Interviewer: What surface does this nanobody cover?

Designer: A mostly helical face of Protein C10 from the whitefly Bemisia tabaci, where hydrophobic side chains lie among glutamines and basic residues. The structures are models, so every effect on binding is a prediction rather than a measurement.

Interviewer: The target sequence is: MGDSSTFDVETAKAALMDILEAFEKHEQAPKLEQAKKNCGNDMLKTMQYVFPILVQIQMDVIKKYGFSDDRKGIVQFTQEIKVLEQEDETIMNLHGQIRSYFMPPINITNEALL

The starting nanobody is: QVQLQESGGGLVQAGGSLRLTCALSERIDSFSWVGWFRQPPGKEREFVASLFDIEDMIHYTDSVKGRFTISRDNAENTLYLQMNSLKTEDTAVYYCAALLYSFRSGGVAYFYWGQGTQVTVSS

Computed backbone of the complex, before any changes:
Amino acid sequence: MGDSSTFDVETAKAALMDILEAFEKHEQAPKLEQAKKNCGNDMLKTMQYVFPILVQIQMDVIKKYGFSDDRKGIVQFTQEIKVLEQEDETIMNLHGQIRSYFMPPINITNEALL
Amino acid sequence: QVQLQESGGGLVQAGGSLRLTCALSERIDSFSWVGWFRQPPGKEREFVASLFDIEDMIHYTDSVKGRFTISRDNAENTLYLQMNSLKTEDTAVYYCAALLYSFRSGGVAYFYWGQGTQVTVSS
Repeated sequence: MGDSSTFDVETAKAALMDILEAFEKHEQAPKLEQAKKNCGNDMLKTMQYVFPILVQIQMDVIKKYGFSDDRKGIVQFTQEIKVLEQEDETIMNLHGQIRSYFMPPINITNEALL
Repeated sequence: QVQLQESGGGLVQAGGSLRLTCALSERIDSFSWVGWFRQPPGKEREFVASLFDIEDMIHYTDSVKGRFTISRDNAENTLYLQMNSLKTEDTAVYYCAALLYSFRSGGVAYFYWGQGTQVTVSS
């Protein structure tokens, strides 16, 4: 009795896993790896050269799940994931893995205190 | 033409507070990333704080965590940096920055900078 247009927990898990696989296997993955190598720890370069490739890969994946292939679509996708991850640990974990691609390497090992 | 204008800098004693404001000529929620960089005297520009809208993430460089807070007001097209417990090492020109990803025809990243505002922290 599900609405096939509804973005539910199981569909969200599939989309998140597809994104993570695509970061390694998409035709742009070699370009992504080269950009990461070139940028190193430089946050400015990473935002200019690494993040756009990550976002393009995400957009290619999520359009298969009914999201527009633009900034509005990827922002909407992320907002729907944020709602679902509050109630599903697997979604939270998968989204955390995606977010880790957007965290630049840091030479200092400080962590935020609770 | 995207324009960013910082304000709120000045001279403040160590331990004090300042609030930096960045007015954007375009809707702030149309940018994928907005944030702050700073350039200390005689040093290279360094990252301070950012809002990354696509993954709904906030980042801070370690030296400002717990003291600085980035925020925005979409209705006013304004980005803020609240700076508390200021130290002399925070002395720098602070730059507002925005990053626009255009994905219409294969994606293009555009980085936009303000002219900077001076923050001077005296002991």

Numbering is sequential along each chain, not an antibody scheme. What does the binder mutant I58T/A109S do?

Designer: I58, in CDR2, has no lasting target contact, and A109, in CDR3, only grazes target Q48 and P52. The mutant ranks better and becomes the template, the design that further substitutions build on. S109 lies against target Q48 and hydrogen-bonds to its backbone, while T58 makes no lasting contact. The new hydroxyl is a plausible cause, but the substitutions come together, so neither can take the credit.

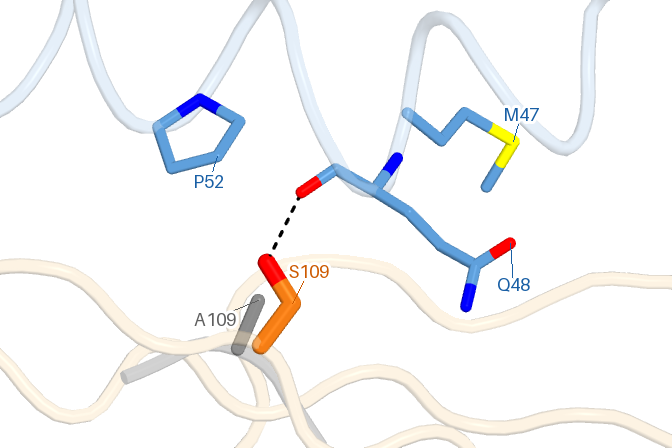
A109S beside target M47, Q48 and P52, with the old side chain gray, the new one orange and the target's residues blue. These views use one predicted model apiece and draw its polar contacts as dashes; some don't hold up in repeat predictions, and the text doesn't count them.

Interviewer: What about S50H?

Designer: S50, in CDR2, just brushes target M47. Predicted affinity decreases. Histidine reaches M47, but binder W33 loses target M43 and F51, and binder H59 loses its hydrogen bond to the backbone of target F102. The ring probably crowds its neighbors.

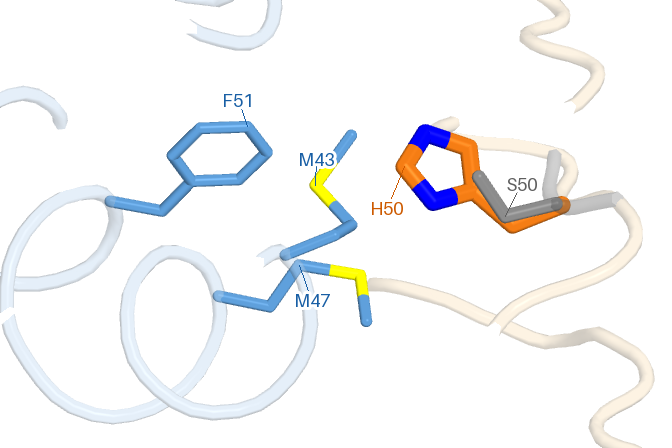
S50H with target M43, M47 and F51.

Interviewer: And S109T?

Designer: The serine touches target Q48 and bonds to its backbone. The ranking is essentially unchanged, so serine stays. Threonine keeps both contacts, and its extra methyl seems to add nothing.

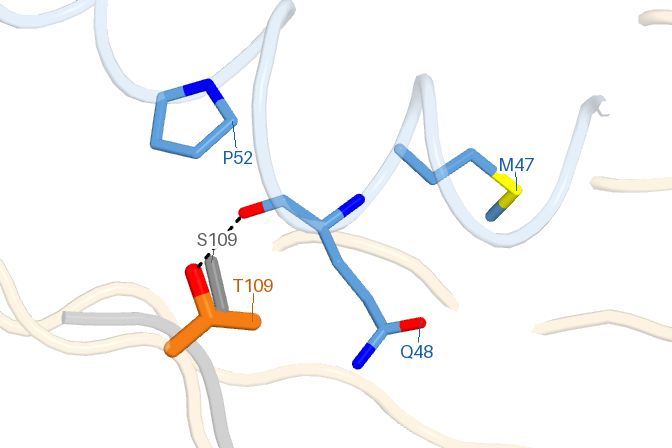
S109T with target M47, Q48 and P52.

Interviewer: How does M57Q fare?

Designer: M57, in CDR2, rests against target R99 and F102. This mutant ranks far worse. Glutamine keeps R99 but loses F102. Binder E55 gains a salt bridge to R99, yet its hydrogen bonds to target Q58 and R99 disappear, as does binder I54's to target T78. A polar amide likely suits the aromatic ring poorly, unsettling the loop.

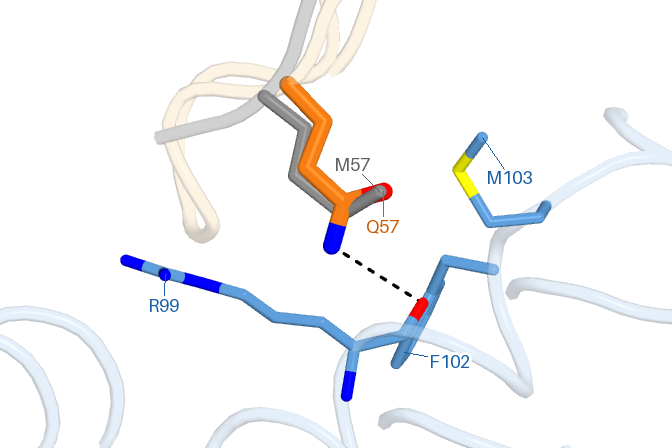
M57Q with target R99, F102 and M103.

Interviewer: What happens with F52L/F103L?

Designer: F52, in CDR2, touches target F102, and F103, in CDR3, covers target V55, Q56 and M59. The pair is a poorer predicted binder. L52 meets target F51 and F102, and L103 trades target Q56 for R71. Binder H59 and Y101 lose hydrogen bonds to the target backbone. Leucines may fill these spaces less well than rings, though either could be responsible.

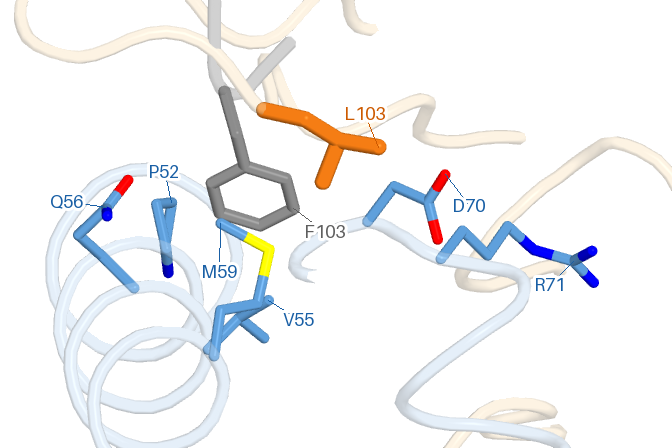
F103L with target P52, V55, Q56, M59, D70 and R71.

Interviewer: And E55V?

Designer: E55, in CDR2, hydrogen-bonds to target Q58 and H95, bonds through its backbone to R99, and touches F102. The substitution is predicted to boost binding, and it joins the template. Valine keeps F102 without those hydrogen bonds, while binder D56 gains a salt bridge to target R99 and binder F52 reaches target F51. Burying a carboxylate here may cost more than its bonds repay.

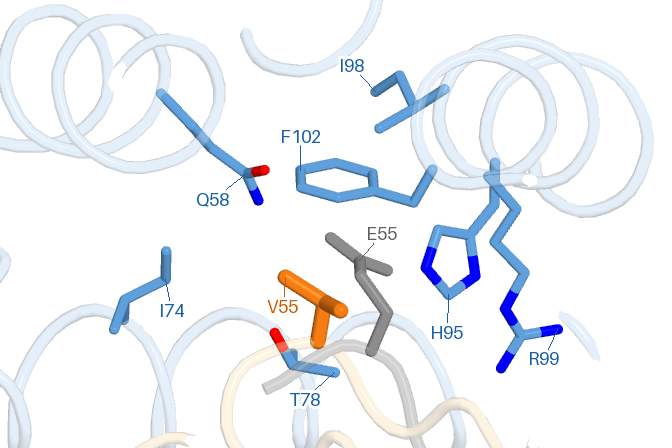
E55V with target Q58, I74, T78, H95, I98, R99 and F102.

Interviewer: What does I54L do next door?

Designer: I54 nestles against target V55, R71 and V75, with a backbone hydrogen bond to T78. The mutant ranks about level, and isoleucine stays. Leucine swaps V75 for target I74 and keeps the rest, so either shape appears to fit.

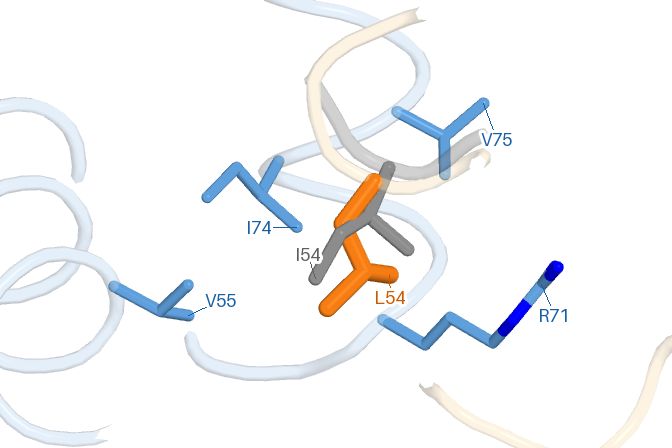
I54L with target V55, R71, I74 and V75.

Interviewer: How about F111E?

Designer: F111, in CDR3, lies over target L44 and Q48. Predicted affinity holds steady, and the template is unchanged. Glutamate gives up L44 but hydrogen-bonds to Q48, perhaps an even trade.

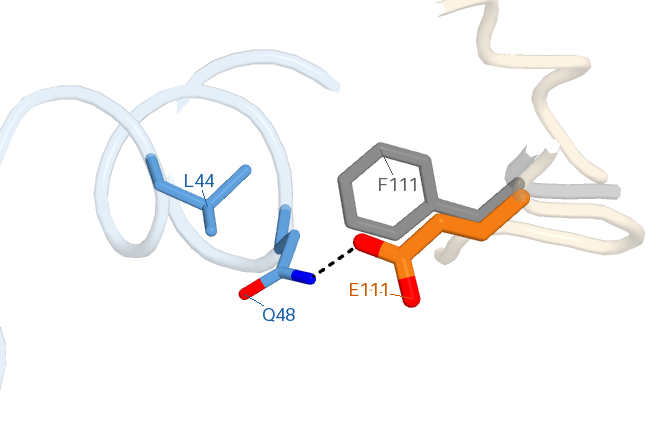
F111E with target L44 and Q48.

Interviewer: And I54L/H59I?

Designer: I54 has the contacts just described, and H59, in CDR2, bonds to the backbone of target F102 and touches P104. This mutant also ranks about the same and is not kept. L54 again exchanges V75 for I74, and I59 meets target F51 and M103. Since I54L alone is neutral, the new hydrophobic contacts may roughly replace the histidine's bond.

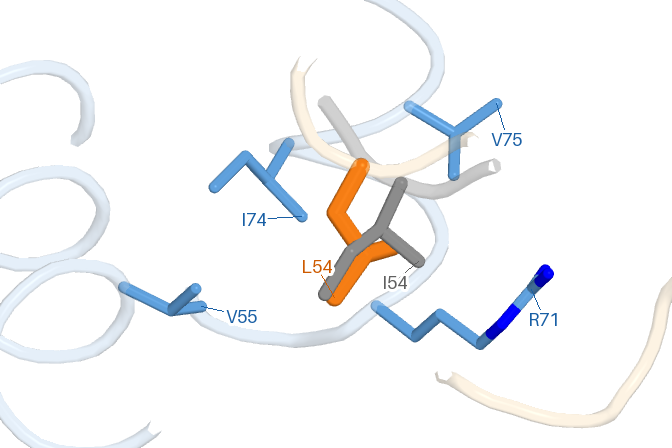
I54L with target V55, R71, I74 and V75.

Interviewer: What about F111I?

Designer: The ring spans target L44 and Q48. Predicted binding shows no real change, so phenylalanine remains. Isoleucine holds only L44. With glutamate also tolerated, this position seems not to need a ring.

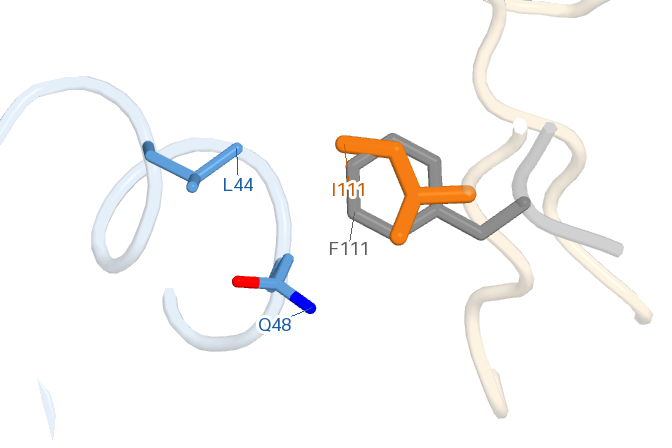
F111I with target L44 and Q48.

Interviewer: How does D29S/M57I compare?

Designer: D29, in CDR1, bonds through its backbone to target R71, and M57 leans on target R99 and F102. The mutant ranks lower. Both new residues keep those contacts, although binder Y101 loses target F51 and V55, and binder V108 loses target Q48. Lost charge near R71 or branching at 57 could matter, but this pair cannot separate them.

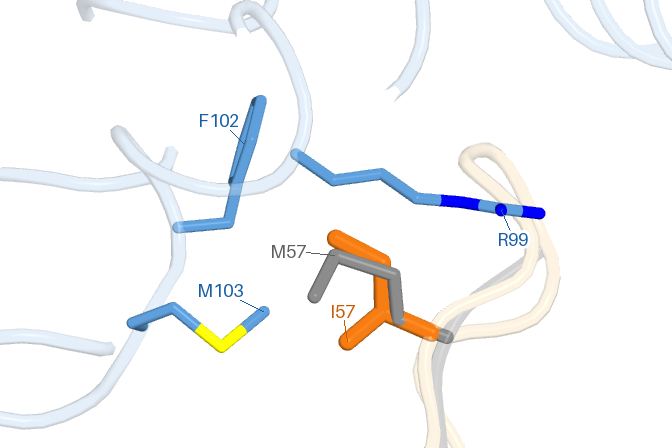
M57I with target R99, F102 and M103.

Interviewer: And G106H?

Designer: G106, in CDR3, skims target P52, I53 and Q56. Predicted affinity decreases. Histidine finds no stable partner, binder R104 loses its backbone bond to target Q56, and binder V108 leaves target Q48. The loop may need glycine's flexibility.

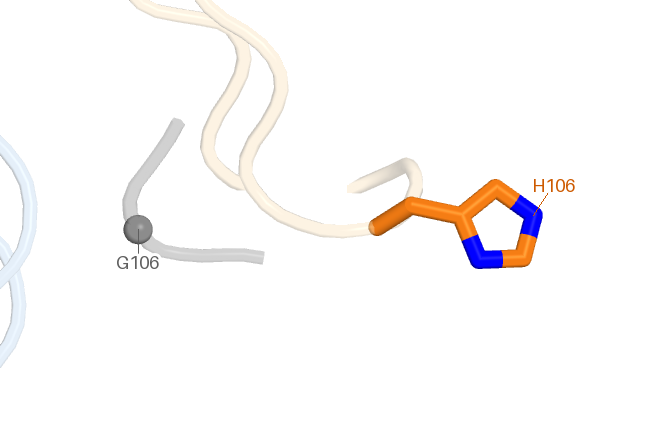
G106H, with the old binder laid onto the new pose and no target residue near enough to draw.

Interviewer: What does D56E/V108A do?

Designer: D56, in CDR2, forms salt bridges with target K82 and R99, plus a backbone bond to R99. V108, in CDR3, touches target Q48. Together the substitutions are predicted to diminish binding. E56 keeps K82 and reaches target T78 and Q79 but loses R99, while A108 has no lasting contact. The longer acid may fit poorly between the two bases, though the alanine could also be the cause.

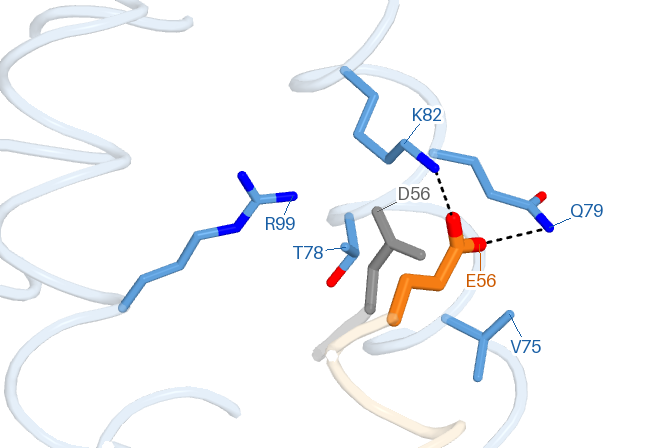
D56E with target V75, T78, Q79, K82 and R99.

Interviewer: And V108I?

Designer: The valine sits against target Q48. The ranking hardly moves, so valine stays. Isoleucine only grazes Q48 and P52, and the added bulk apparently finds nothing to fill.

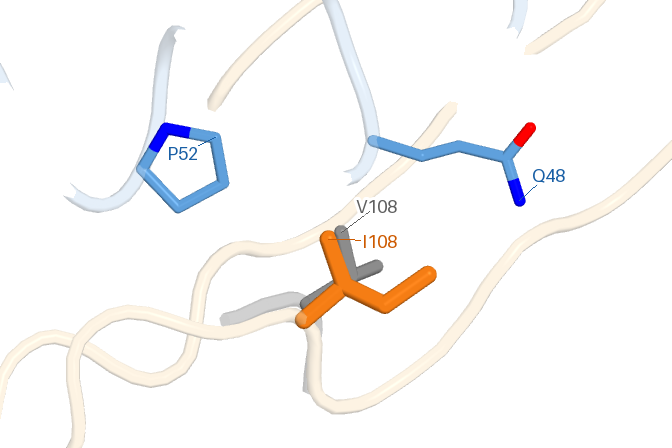
V108I with target Q48 and P52.

Interviewer: What about D29T?

Designer: D29 has its backbone bond to target R71. The mutant is a poorer predicted binder. Threonine keeps that bond, so the local contact doesn't explain it, though binder Y101 and R104 lose contacts farther away. Both mutants lacking this aspartate rank lower, which suggests its charge helps near the arginine.

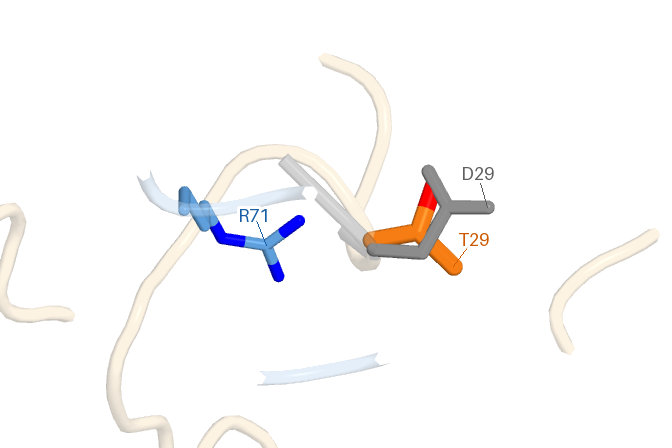
D29T with target R71.

Interviewer: And Y101L?

Designer: Y101, in CDR3, hydrogen-bonds to the backbone of target M47 and touches M47, F51, P52 and V55. The mutant ranks higher and becomes the template. Leucine keeps only P52, and the pose shifts. Binder S32 now hydrogen-bonds to target R71, framework F37 moves from target M47 to M43, and binder I54 trades target R71 and V75 for I74. The smaller side chain may let the whole nanobody settle more comfortably.

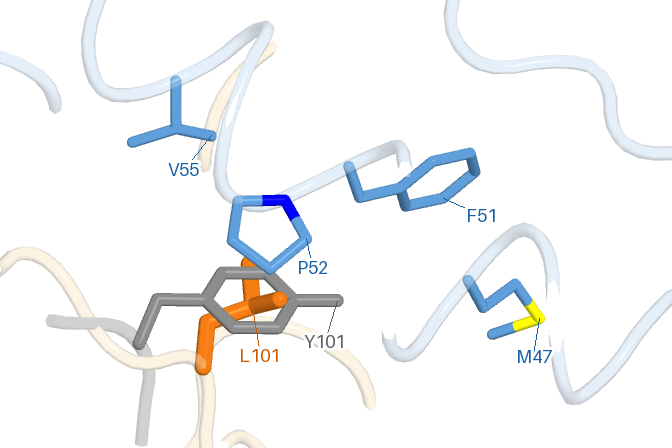
Y101L with target M47, F51, P52 and V55.

Interviewer: Which design is best overall?

Designer: The one carrying E55V/I58T/Y101L/A109S. It ranks far better than the start, and its interface is predicted with confidence.

Its sequence is: QVQLQESGGGLVQAGGSLRLTCALSERIDSFSWVGWFRQPPGKEREFVASLFDIVDMTHYTDSVKGRFTISRDNAENTLYLQMNSLKTEDTAVYYCAALLLSFRSGGVSYFYWGQGTQVTVSS

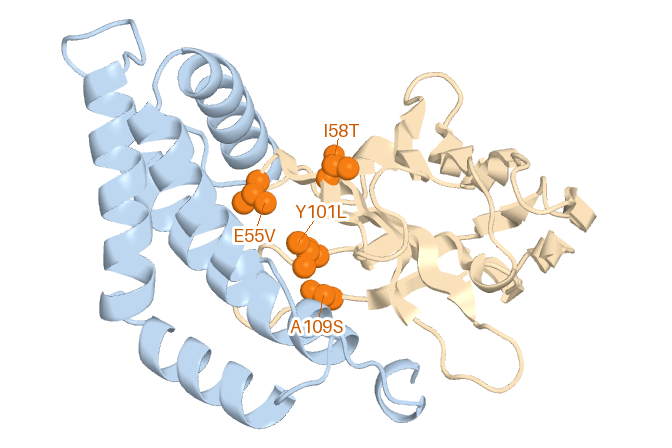
The final complex, with the target pale blue, the binder pale orange and the side chains that differ from the start as orange spheres.

Interviewer: So what does this target want from a binder?

Designer: The predictions favor hydrophobic cover with a few well-placed acids. Binder W33, F37, F47, L99 and W113 cover the patch formed by target M43, L44 and M47, though none is varied here. Around target F102, valine at binder 55 and methionine at 57 do best. Binder 54 accepts isoleucine or leucine, and the phenylalanines at 52 and 103 are preferred to a pair of leucines.

For the basic residues, the favored design keeps binder D29 and D53 near target R71, and D56 between target K82 and R99. In CDR3 it has leucine at 101 against target P52, glycine at 106, and a small hydroxyl residue at 109 beside target Q48, while 111 is permissive.

The predictions argue against glutamine at binder 57 above all, and also against glutamate at 55, histidine at 50 or 106, and losing the aspartate at 29. A residue with many contacts can still be worth replacing, as binder E55 and Y101 suggest.